Mutating a minibinder against a (p)ppGpp synthetase/hydrolase

The surface this binder covers is a patchwork of helices and loops, where acidic and basic side chains lie close together among tyrosines, prolines and a tryptophan. It belongs to the bifunctional (p)ppGpp synthetase/guanosine-3',5'-bis(diphosphate) 3'-pyrophosphohydrolase of Pseudomonadaceae. Every structure and binding outcome we discuss is computed rather than measured.

The target sequence: MSAPTMSTHLADHYNQAWLFAARAHRNQTLSGSPLPYLVHLGMVANELLAADRDGAIERLGETLQIAVLHDTLEDTATSPEELRQQFGEFVCAGVQALSKRVGDGPKRSLDDYLQALAEGPAQYALVKLCDRITNLQPPPQTWNQDKIANYHQESQLILARLGHAHAATARRLREKIEHYRQYY

The starting minibinder, 91 residues long: MSRKLSDEEWVELLRSADSPEEGVDLLIDAVADGFPDAVEALQAILAEQAGSFSPDDRAYVSGRPFRNAMELARQGDVDDDSSARRRGRRR

Folding the sequences together gives this model.
């Protein structure tokens, strides 16, 4: 008879995903710096946890795992099978929904990507909102004015299509979008 | 059409990358800025640097994420989210 291994503690959910992401992204950095990619993943996780304080998120532990894992299918050798076996179907499907391309499959258009997120579980859309919030920093010096403006416009579209997922997070994203106008 | 950098300036920036992964992130920006030979330039640079790759860098350039990124870049179908996280220089 095996020992009980189930845990419902949020920290255990986070740590399981964090250790997996650390291995998967081990040689990836934030562009233009020596900082590990985990810094971005931690920022997205932090946005999600802050969102939960302003409006409770169903399946928070699994949603936090999705936030930490959201780039594993796009950026690493991780397979959907690995995610499903270690984290279950809800987490695996969430990371797939947040990936514009999985494996050697075709890249989804932005419209199809956002439509699928808008029609799916609110948790998946919420992770995308948190991810965009973290990316609305001062733009890199390699971007021209048109690219900055296009990113701002894309952020408005994301808010319009996905803002229903979490009211407080939508308000926060709106504030970031308004602030971003100053860069162009 | 306001280019941020000339083709020559993009090549210099791509050559300055500290890793193949940073090179791919810069490639994304170069493609978006309209550098027509950006993919070929990065490939040539990485070929020159291959002798100095770490084991992790060699694994990356042989892996699916790198192959997919190069394929998308050739199609002009690049994703800005990774580049948006780049820390710009501050004086």

The binder's second helix meets the target at Gln28, Ser31 and the stretch from Thr142 to Lys147. Its fifth helix faces target Asp75, Arg101 and Lys107, and its sixth reaches target His40, Asp131 and Tyr151. We compare each mutant with the current lead, the best design so far, which at first is the starting design. Mutations always refer to the binder.

Can you tell me whether Asp79→Ile damages the interface? Yes, predicted binding suffers badly. This loop aspartate sits near the like charge of target Glu74, so removing it might seem helpful, yet the mutant has no reliable bound arrangement. The old contact does not explain the loss.

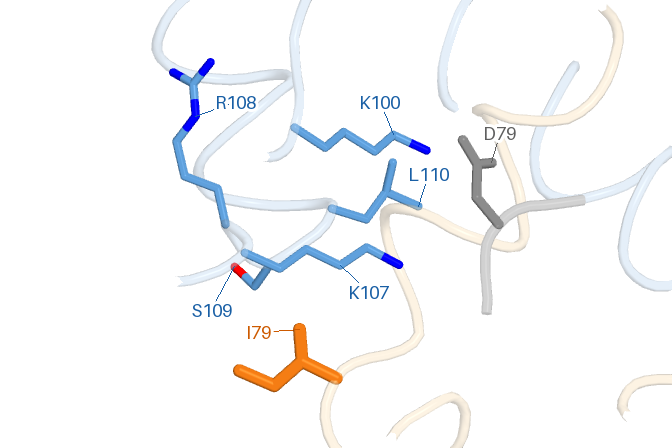
Asp79→Ile laid onto the earlier pose, with the old side chain gray, the new one orange, and target residues including Lys100 and Lys107 blue. These views use one predicted model apiece and draw its polar contacts as dashes; the text goes by what most predictions agree on, which may be fewer bonds.

Relative to the current lead, would Ser82→Phe be expected to raise or lower binding? Lower it, most likely, and by a lot. The serine, in the sixth helix, only grazes target Ser31, and with phenylalanine the binder cannot be placed with confidence. Perhaps there is no room for a ring.

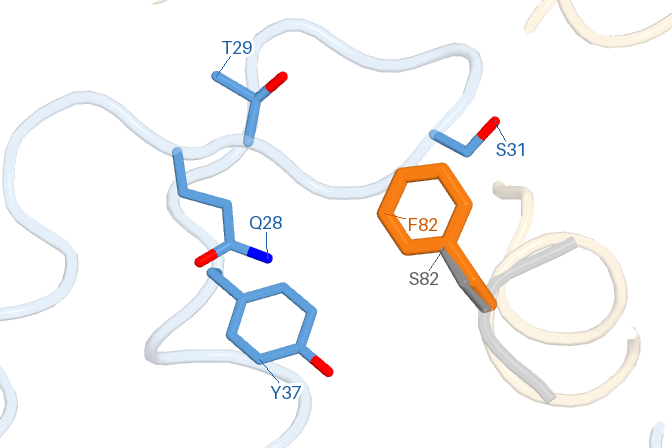
Ser82→Phe with target Gln28, Thr29, Ser31 and Tyr37.

Would Ser83→Phe hurt how this binder sticks? Yes, it is predicted to hurt greatly. This sixth-helix serine hydrogen bonds to target Trp143 and rests against it. Phenylalanine trades the hydroxyl for bulk, which may be why no convincing complex emerges.

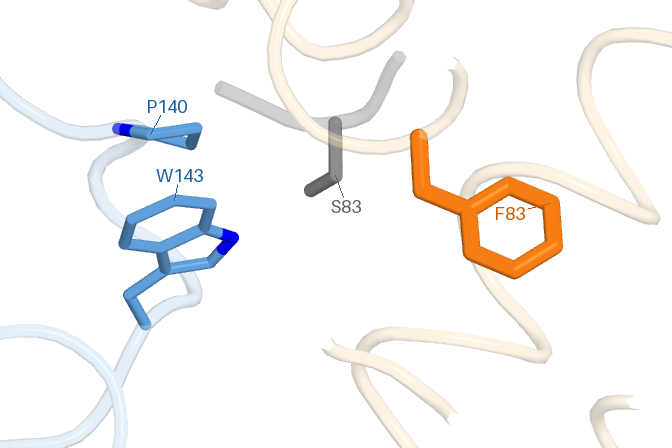
Ser83→Phe with target Pro140 and Trp143.

Does Glu22→Leu damage the interface? Yes, computed binding suffers severely. The glutamate, in the second helix, makes only glancing contact with target Gly32, yet the leucine mutant's placement is uncertain. So faint a contact leaves the result unexplained.

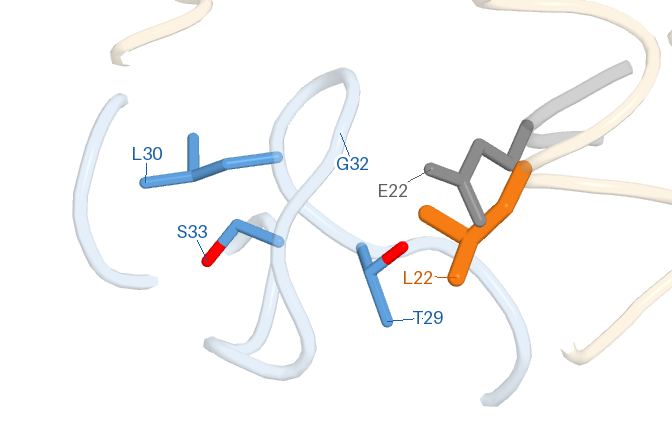
Glu22→Leu with target Thr29, Leu30, Gly32 and Ser33.

Is Ala84→Ile expected to raise or lower binding? Lower it sharply, by prediction. The alanine's methyl group, on the sixth helix, nestles against target Trp143 and Tyr151. Isoleucine gives no dependable pose, suggesting that a branched side chain is too large here, however well it suits aromatic neighbours in general.

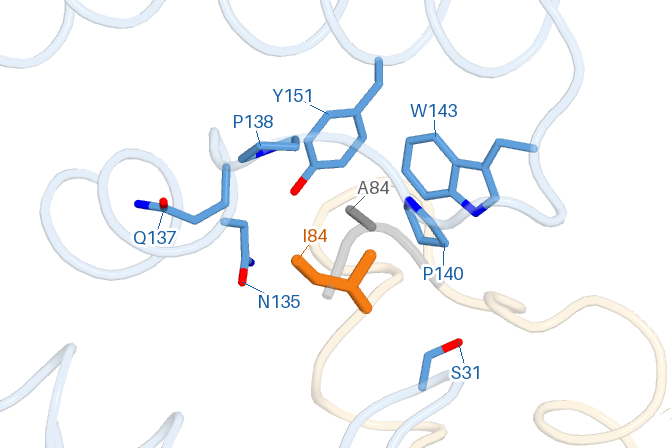
Ala84→Ile with target residues including Asn135, Trp143 and Tyr151.

Would Asp33→Glu + Asp80→Asn hurt the binder's hold? Yes, the predicted harm is large. Binder Asp33, in the second helix, hydrogen bonds to target Asn144. Binder Asp80, in a loop, lies against target Trp143 and Tyr151 and forms a salt bridge with Lys147. With one side chain lengthened and the other neutralized, the docking becomes doubtful, and we cannot say which mutation is responsible.

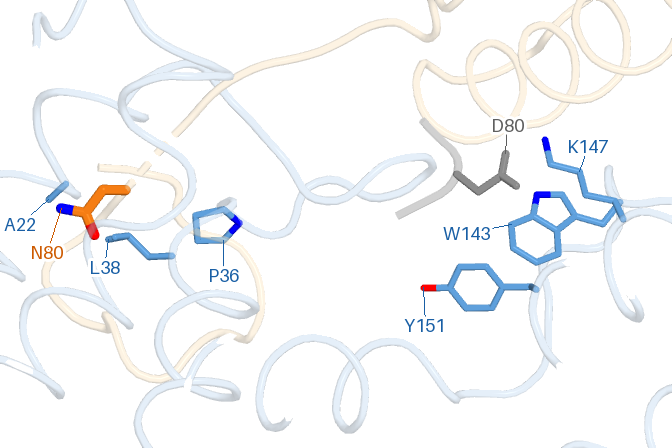
Asp80→Asn laid onto the earlier pose, with target residues including Trp143, Lys147 and Tyr151.

Can you say whether Ser2→Asp + Leu72→Tyr damages the interface? Yes, predicted binding falls a long way. Binder Ser2, in the opening loop, just brushes target Asn144, while Leu72 in the fifth helix leans on target Lys107. The mutant yields no trustworthy complex. Tyrosine may crowd the lysine, but the mutations cannot be judged separately.

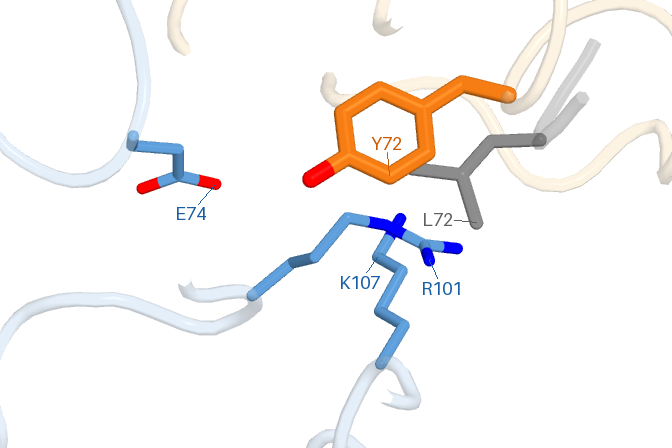
Leu72→Tyr with target Glu74, Arg101 and Lys107.

Against the current lead, is Ser83→Lys predicted to raise or lower binding? Most likely lower it, steeply. Like phenylalanine, lysine replaces the serine that hydrogen bonds to target Trp143 and leaves the binding mode unresolved. That such different large residues fare alike suggests a need for small size, the hydroxyl, or both.

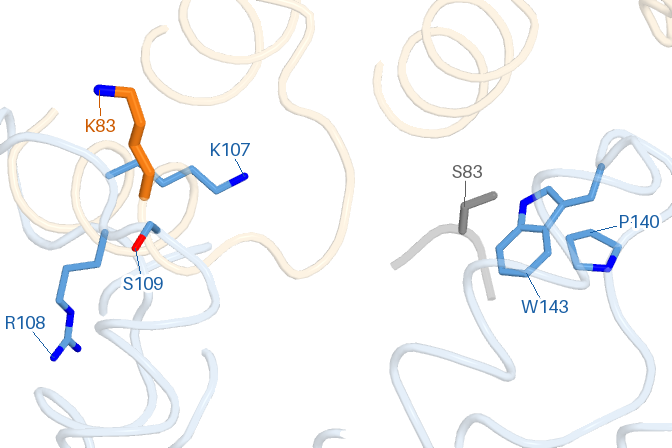
Ser83→Lys laid onto the earlier pose, with target residues including Pro140 and Trp143.

Would Glu71→Pro hurt binding? Yes, it is expected to hurt a great deal. The glutamate forms a salt bridge from the fifth helix to target Arg101, and the mutant finds no clear seat. Proline removes the charge and tends to disrupt helices, so either effect could be the cause.

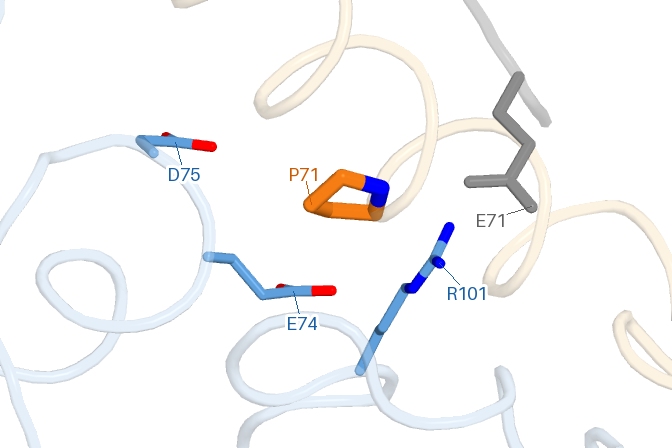
Glu71→Pro laid onto the earlier pose, with target Glu74, Asp75 and Arg101.

Can you tell me whether Glu21→Arg damages the interface? No, it is predicted to benefit binding greatly. The glutamate, in the second helix, rests against target Gln28. Arginine keeps that contact and adds a hydrogen bond to the backbone of target Asp75. Its long side chain can donate hydrogen bonds, which a carboxylate cannot, and its positive charge probably suits this acidic stretch of the target. This mutant becomes the current lead, and binder Arg21 is carried forward.

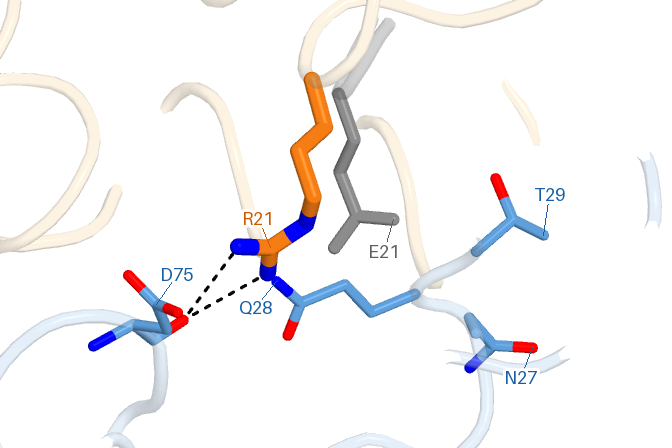
Glu21→Arg with target Asn27, Gln28, Thr29 and Asp75.

Relative to the current lead, would Asp77→Gln be expected to raise or lower binding? Lower it markedly, the prediction says. This loop aspartate holds target Lys107 through a salt bridge, packing and a backbone hydrogen bond. Glutamine is polar but neutral, and the mutant cannot be docked reliably, so the charge probably matters.

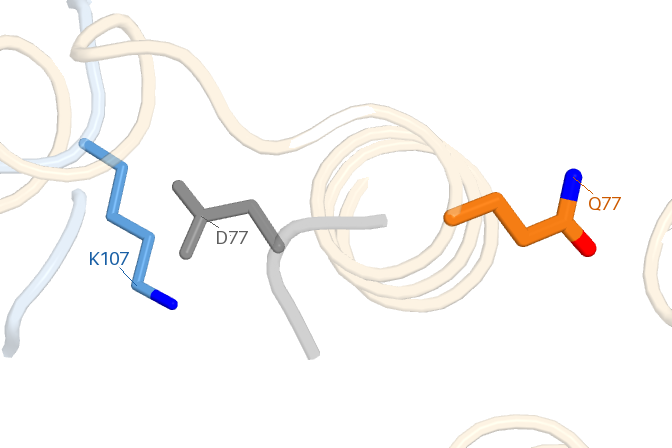
Asp77→Gln laid onto the earlier pose, with target Lys107.

Would Arg87→Glu hurt how the binder sticks? Yes, it is predicted to hurt. The arginine, in the binder's tail, hydrogen bonds to target Gln137. Glutamate keeps the backbone hydrogen bond to target Ser31 but turns to Ser33, bonding to it and lying against it. Binder Met1 also loses touch with target Asp146. Apparently the new contacts do not repay the lost ones.

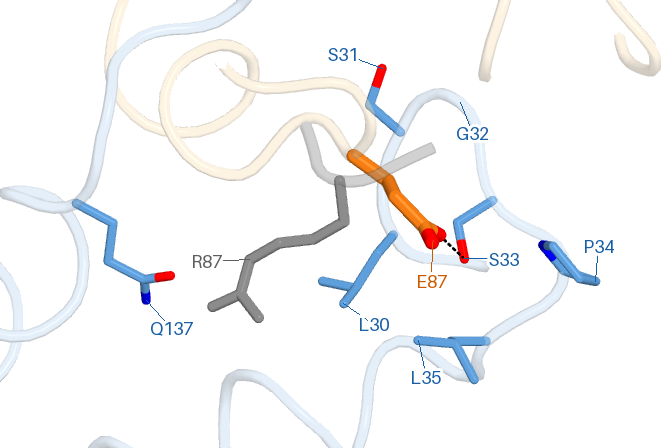
Arg87→Glu with target residues including Ser31, Ser33 and Gln137.

Does Pro65→Ser + Asp80→Thr damage the interface? Yes, modelled binding suffers heavily. In the fifth helix, proline lies against target Asp75 and Thr76, whereas serine keeps Asp75 and hydrogen bonds to the backbone of Glu74. Threonine merely skims target Trp143 and Lys147, giving up the aspartate's packing and salt bridge.

Elsewhere, binder Asp29 and Asp79 lose their salt bridges to target Lys147 and Lys100, respectively, and binder Arg86 trades a hydrogen bond to target Ser31 for contact with Gly32. Both mutants that replace binder Asp80 fare poorly, though neither isolates it.

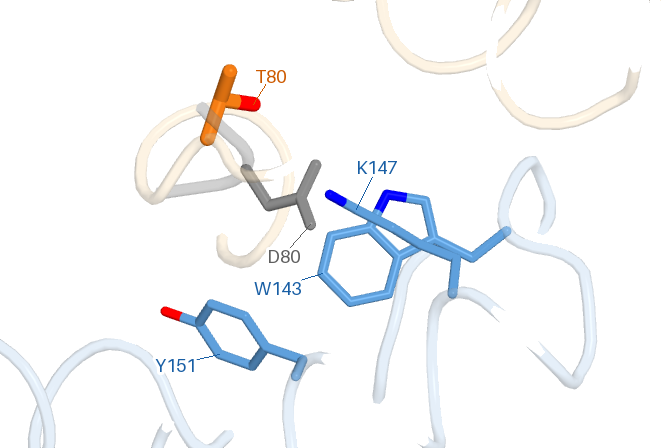
Asp80→Thr with target Trp143, Lys147 and Tyr151.

Is Asp81→Lys predicted to raise or lower binding? Lower it drastically, in all likelihood. This sixth-helix aspartate lies near target Asp131 and Glu154, which might seem to invite a positive charge. But it also forms salt bridges with target Lys128 and Arg132 and hydrogen bonds to Asn135 and Tyr151. Lysine gives no credible pose, plausibly because it turns those salt bridges into repulsion.

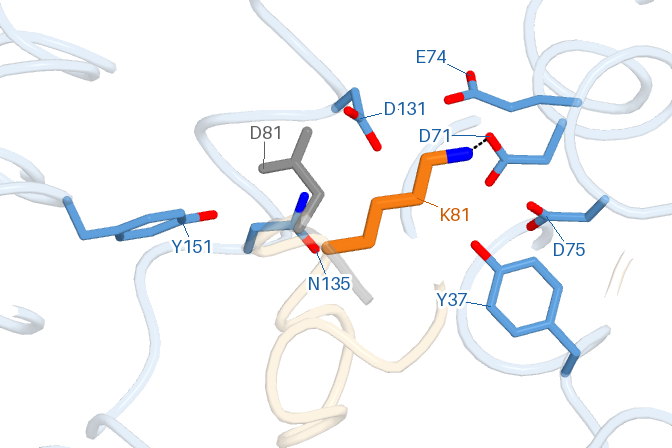
Asp81→Lys with target residues including Asp131, Asn135 and Tyr151.

Would Leu5→Tyr + Ile28→Arg hurt the binder's hold? No, it is actually predicted to help. The leucine, in the opening loop, has no lasting target contact, while tyrosine hydrogen bonds to the backbone of target Gln141 and settles against Thr142. Position 28, in the second helix, hardly reaches target Lys147 with either side chain.

Some contacts go: binder Met1 with target Asp146, binder Lys4 with target Thr142, and the backbone hydrogen bond from binder Asp77 to target Lys107. Tyrosine, offering both a ring and a hydroxyl, is the more visible explanation for the gain, but neither mutation is tested alone. Both join the current lead.

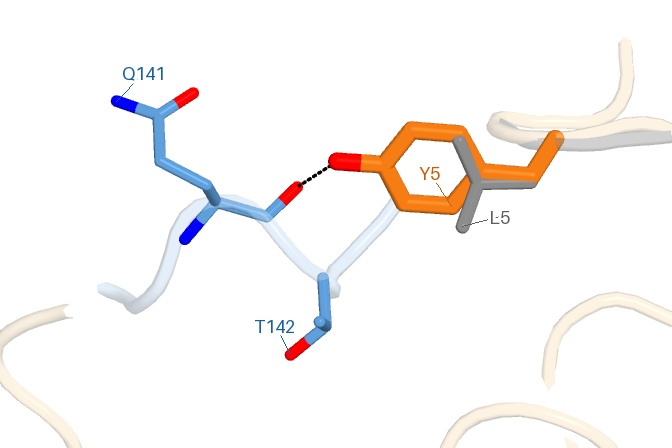
Leu5→Tyr with target Gln141 and Thr142.

Can you say whether Ala84→Asp damages the interface? Yes, predicted binding suffers. The alanine's packing against target Trp143 and Tyr151 gives way to a backbone hydrogen bond to His40, with the new carboxylate close to target Asp71 and Asp131. Binder Asp29 and Ala32 also lose their contacts with target Lys147, and binder Asp79 its salt bridge to target Lys100. Taken with the isoleucine mutant, this suggests that the position prefers something small and uncharged.

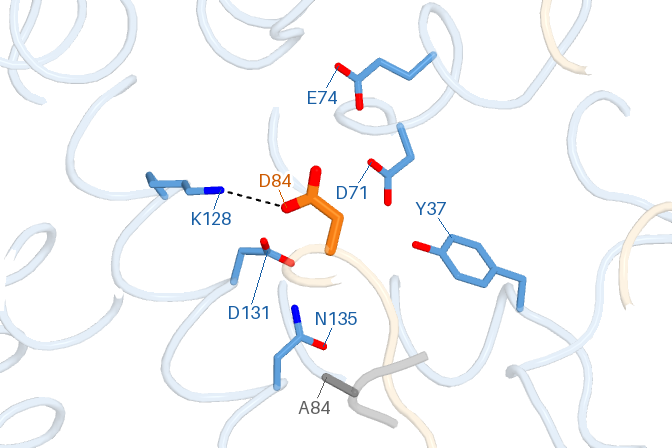
Ala84→Asp with the old binder laid onto the new pose, among target residues including Asp71, Lys128 and Asp131.

Compared with the current lead, would Asp77→Tyr be expected to raise or lower binding? Lower it, most likely by a wide margin. Tyrosine cannot reproduce the aspartate's salt bridge to target Lys107, and the binder's position becomes uncertain. As with glutamine, the missing negative charge is a reasonable explanation.

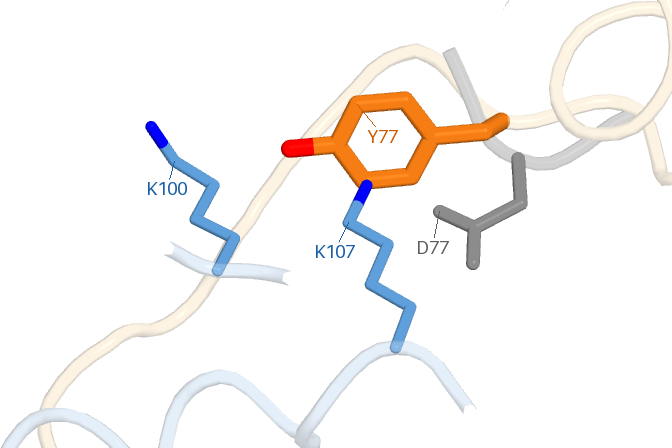
Asp77→Tyr laid onto the earlier pose, with target Lys100 and Lys107.

Would Leu72→Asp hurt how this binder sticks? No, it is expected to help. Where leucine simply rests against target Lys107, aspartate forms salt bridges with both Arg101 and Lys107. Binder Met1 regains its contact with target Asp146, and binder Asp77 its backbone hydrogen bond to target Lys107. An acid seems to complement this basic patch as neither leucine nor tyrosine can, although tyrosine appears only in a double mutant. The mutation is kept.

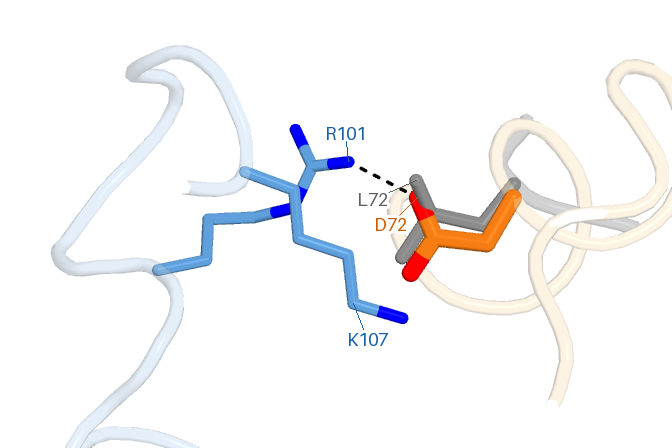
Leu72→Asp with target Arg101 and Lys107.

The best design overall carries Leu5→Tyr + Glu21→Arg + Ile28→Arg + Leu72→Asp. It is predicted to bind far better than the start, and its interface is modelled with confidence.

Its sequence: MSRKYSDEEWVELLRSADSPREGVDLLRDAVADGFPDAVEALQAILAEQAGSFSPDDRAYVSGRPFRNAMEDARQGDVDDDSSARRRGRRR

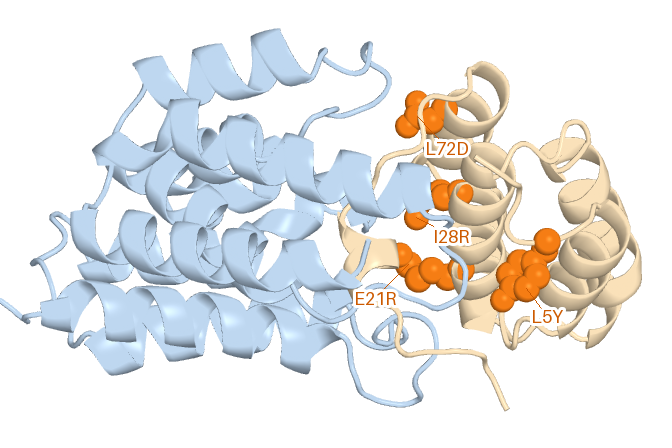
The whole final complex, with the target pale blue, the binder pale orange, and side chains that differ from the start as orange spheres.

So what does this target want from a binder? The predictions favor charges matched to each local patch. That means acids at binder positions 72 and 77 for the target loop bearing Arg101 and Lys107, aspartate at binder position 81 for target Lys128 and Arg132, and arginine at binder position 21 to reach the backbone of target Asp75. They also favor binder Tyr5, beside target Gln141 and Thr142, at least in company with binder Arg28.

Other modelled contacts are never tested directly but look worth keeping. Binder Asp25 and Asp29 engage target Ser31 and Lys147, respectively, binder Asp56 pairs with target Arg26, and binder Arg85 reaches target Tyr37, His40, Asp131 and Asn135.

In the binder's sixth helix, the predictions favor small residues: serines at 82 and 83, and alanine at 84 against target Trp143 and Tyr151. They argue against bulk there, against neutralizing binder Asp77 or reversing the charge of Asp81 or Arg87, and against proline at 71. Binder Asp80 is probably best left alone too. Finally, they disfavor the hydrophobic replacements tried at binder Glu22 and Asp79, even though the starting contacts of those acids look dispensable.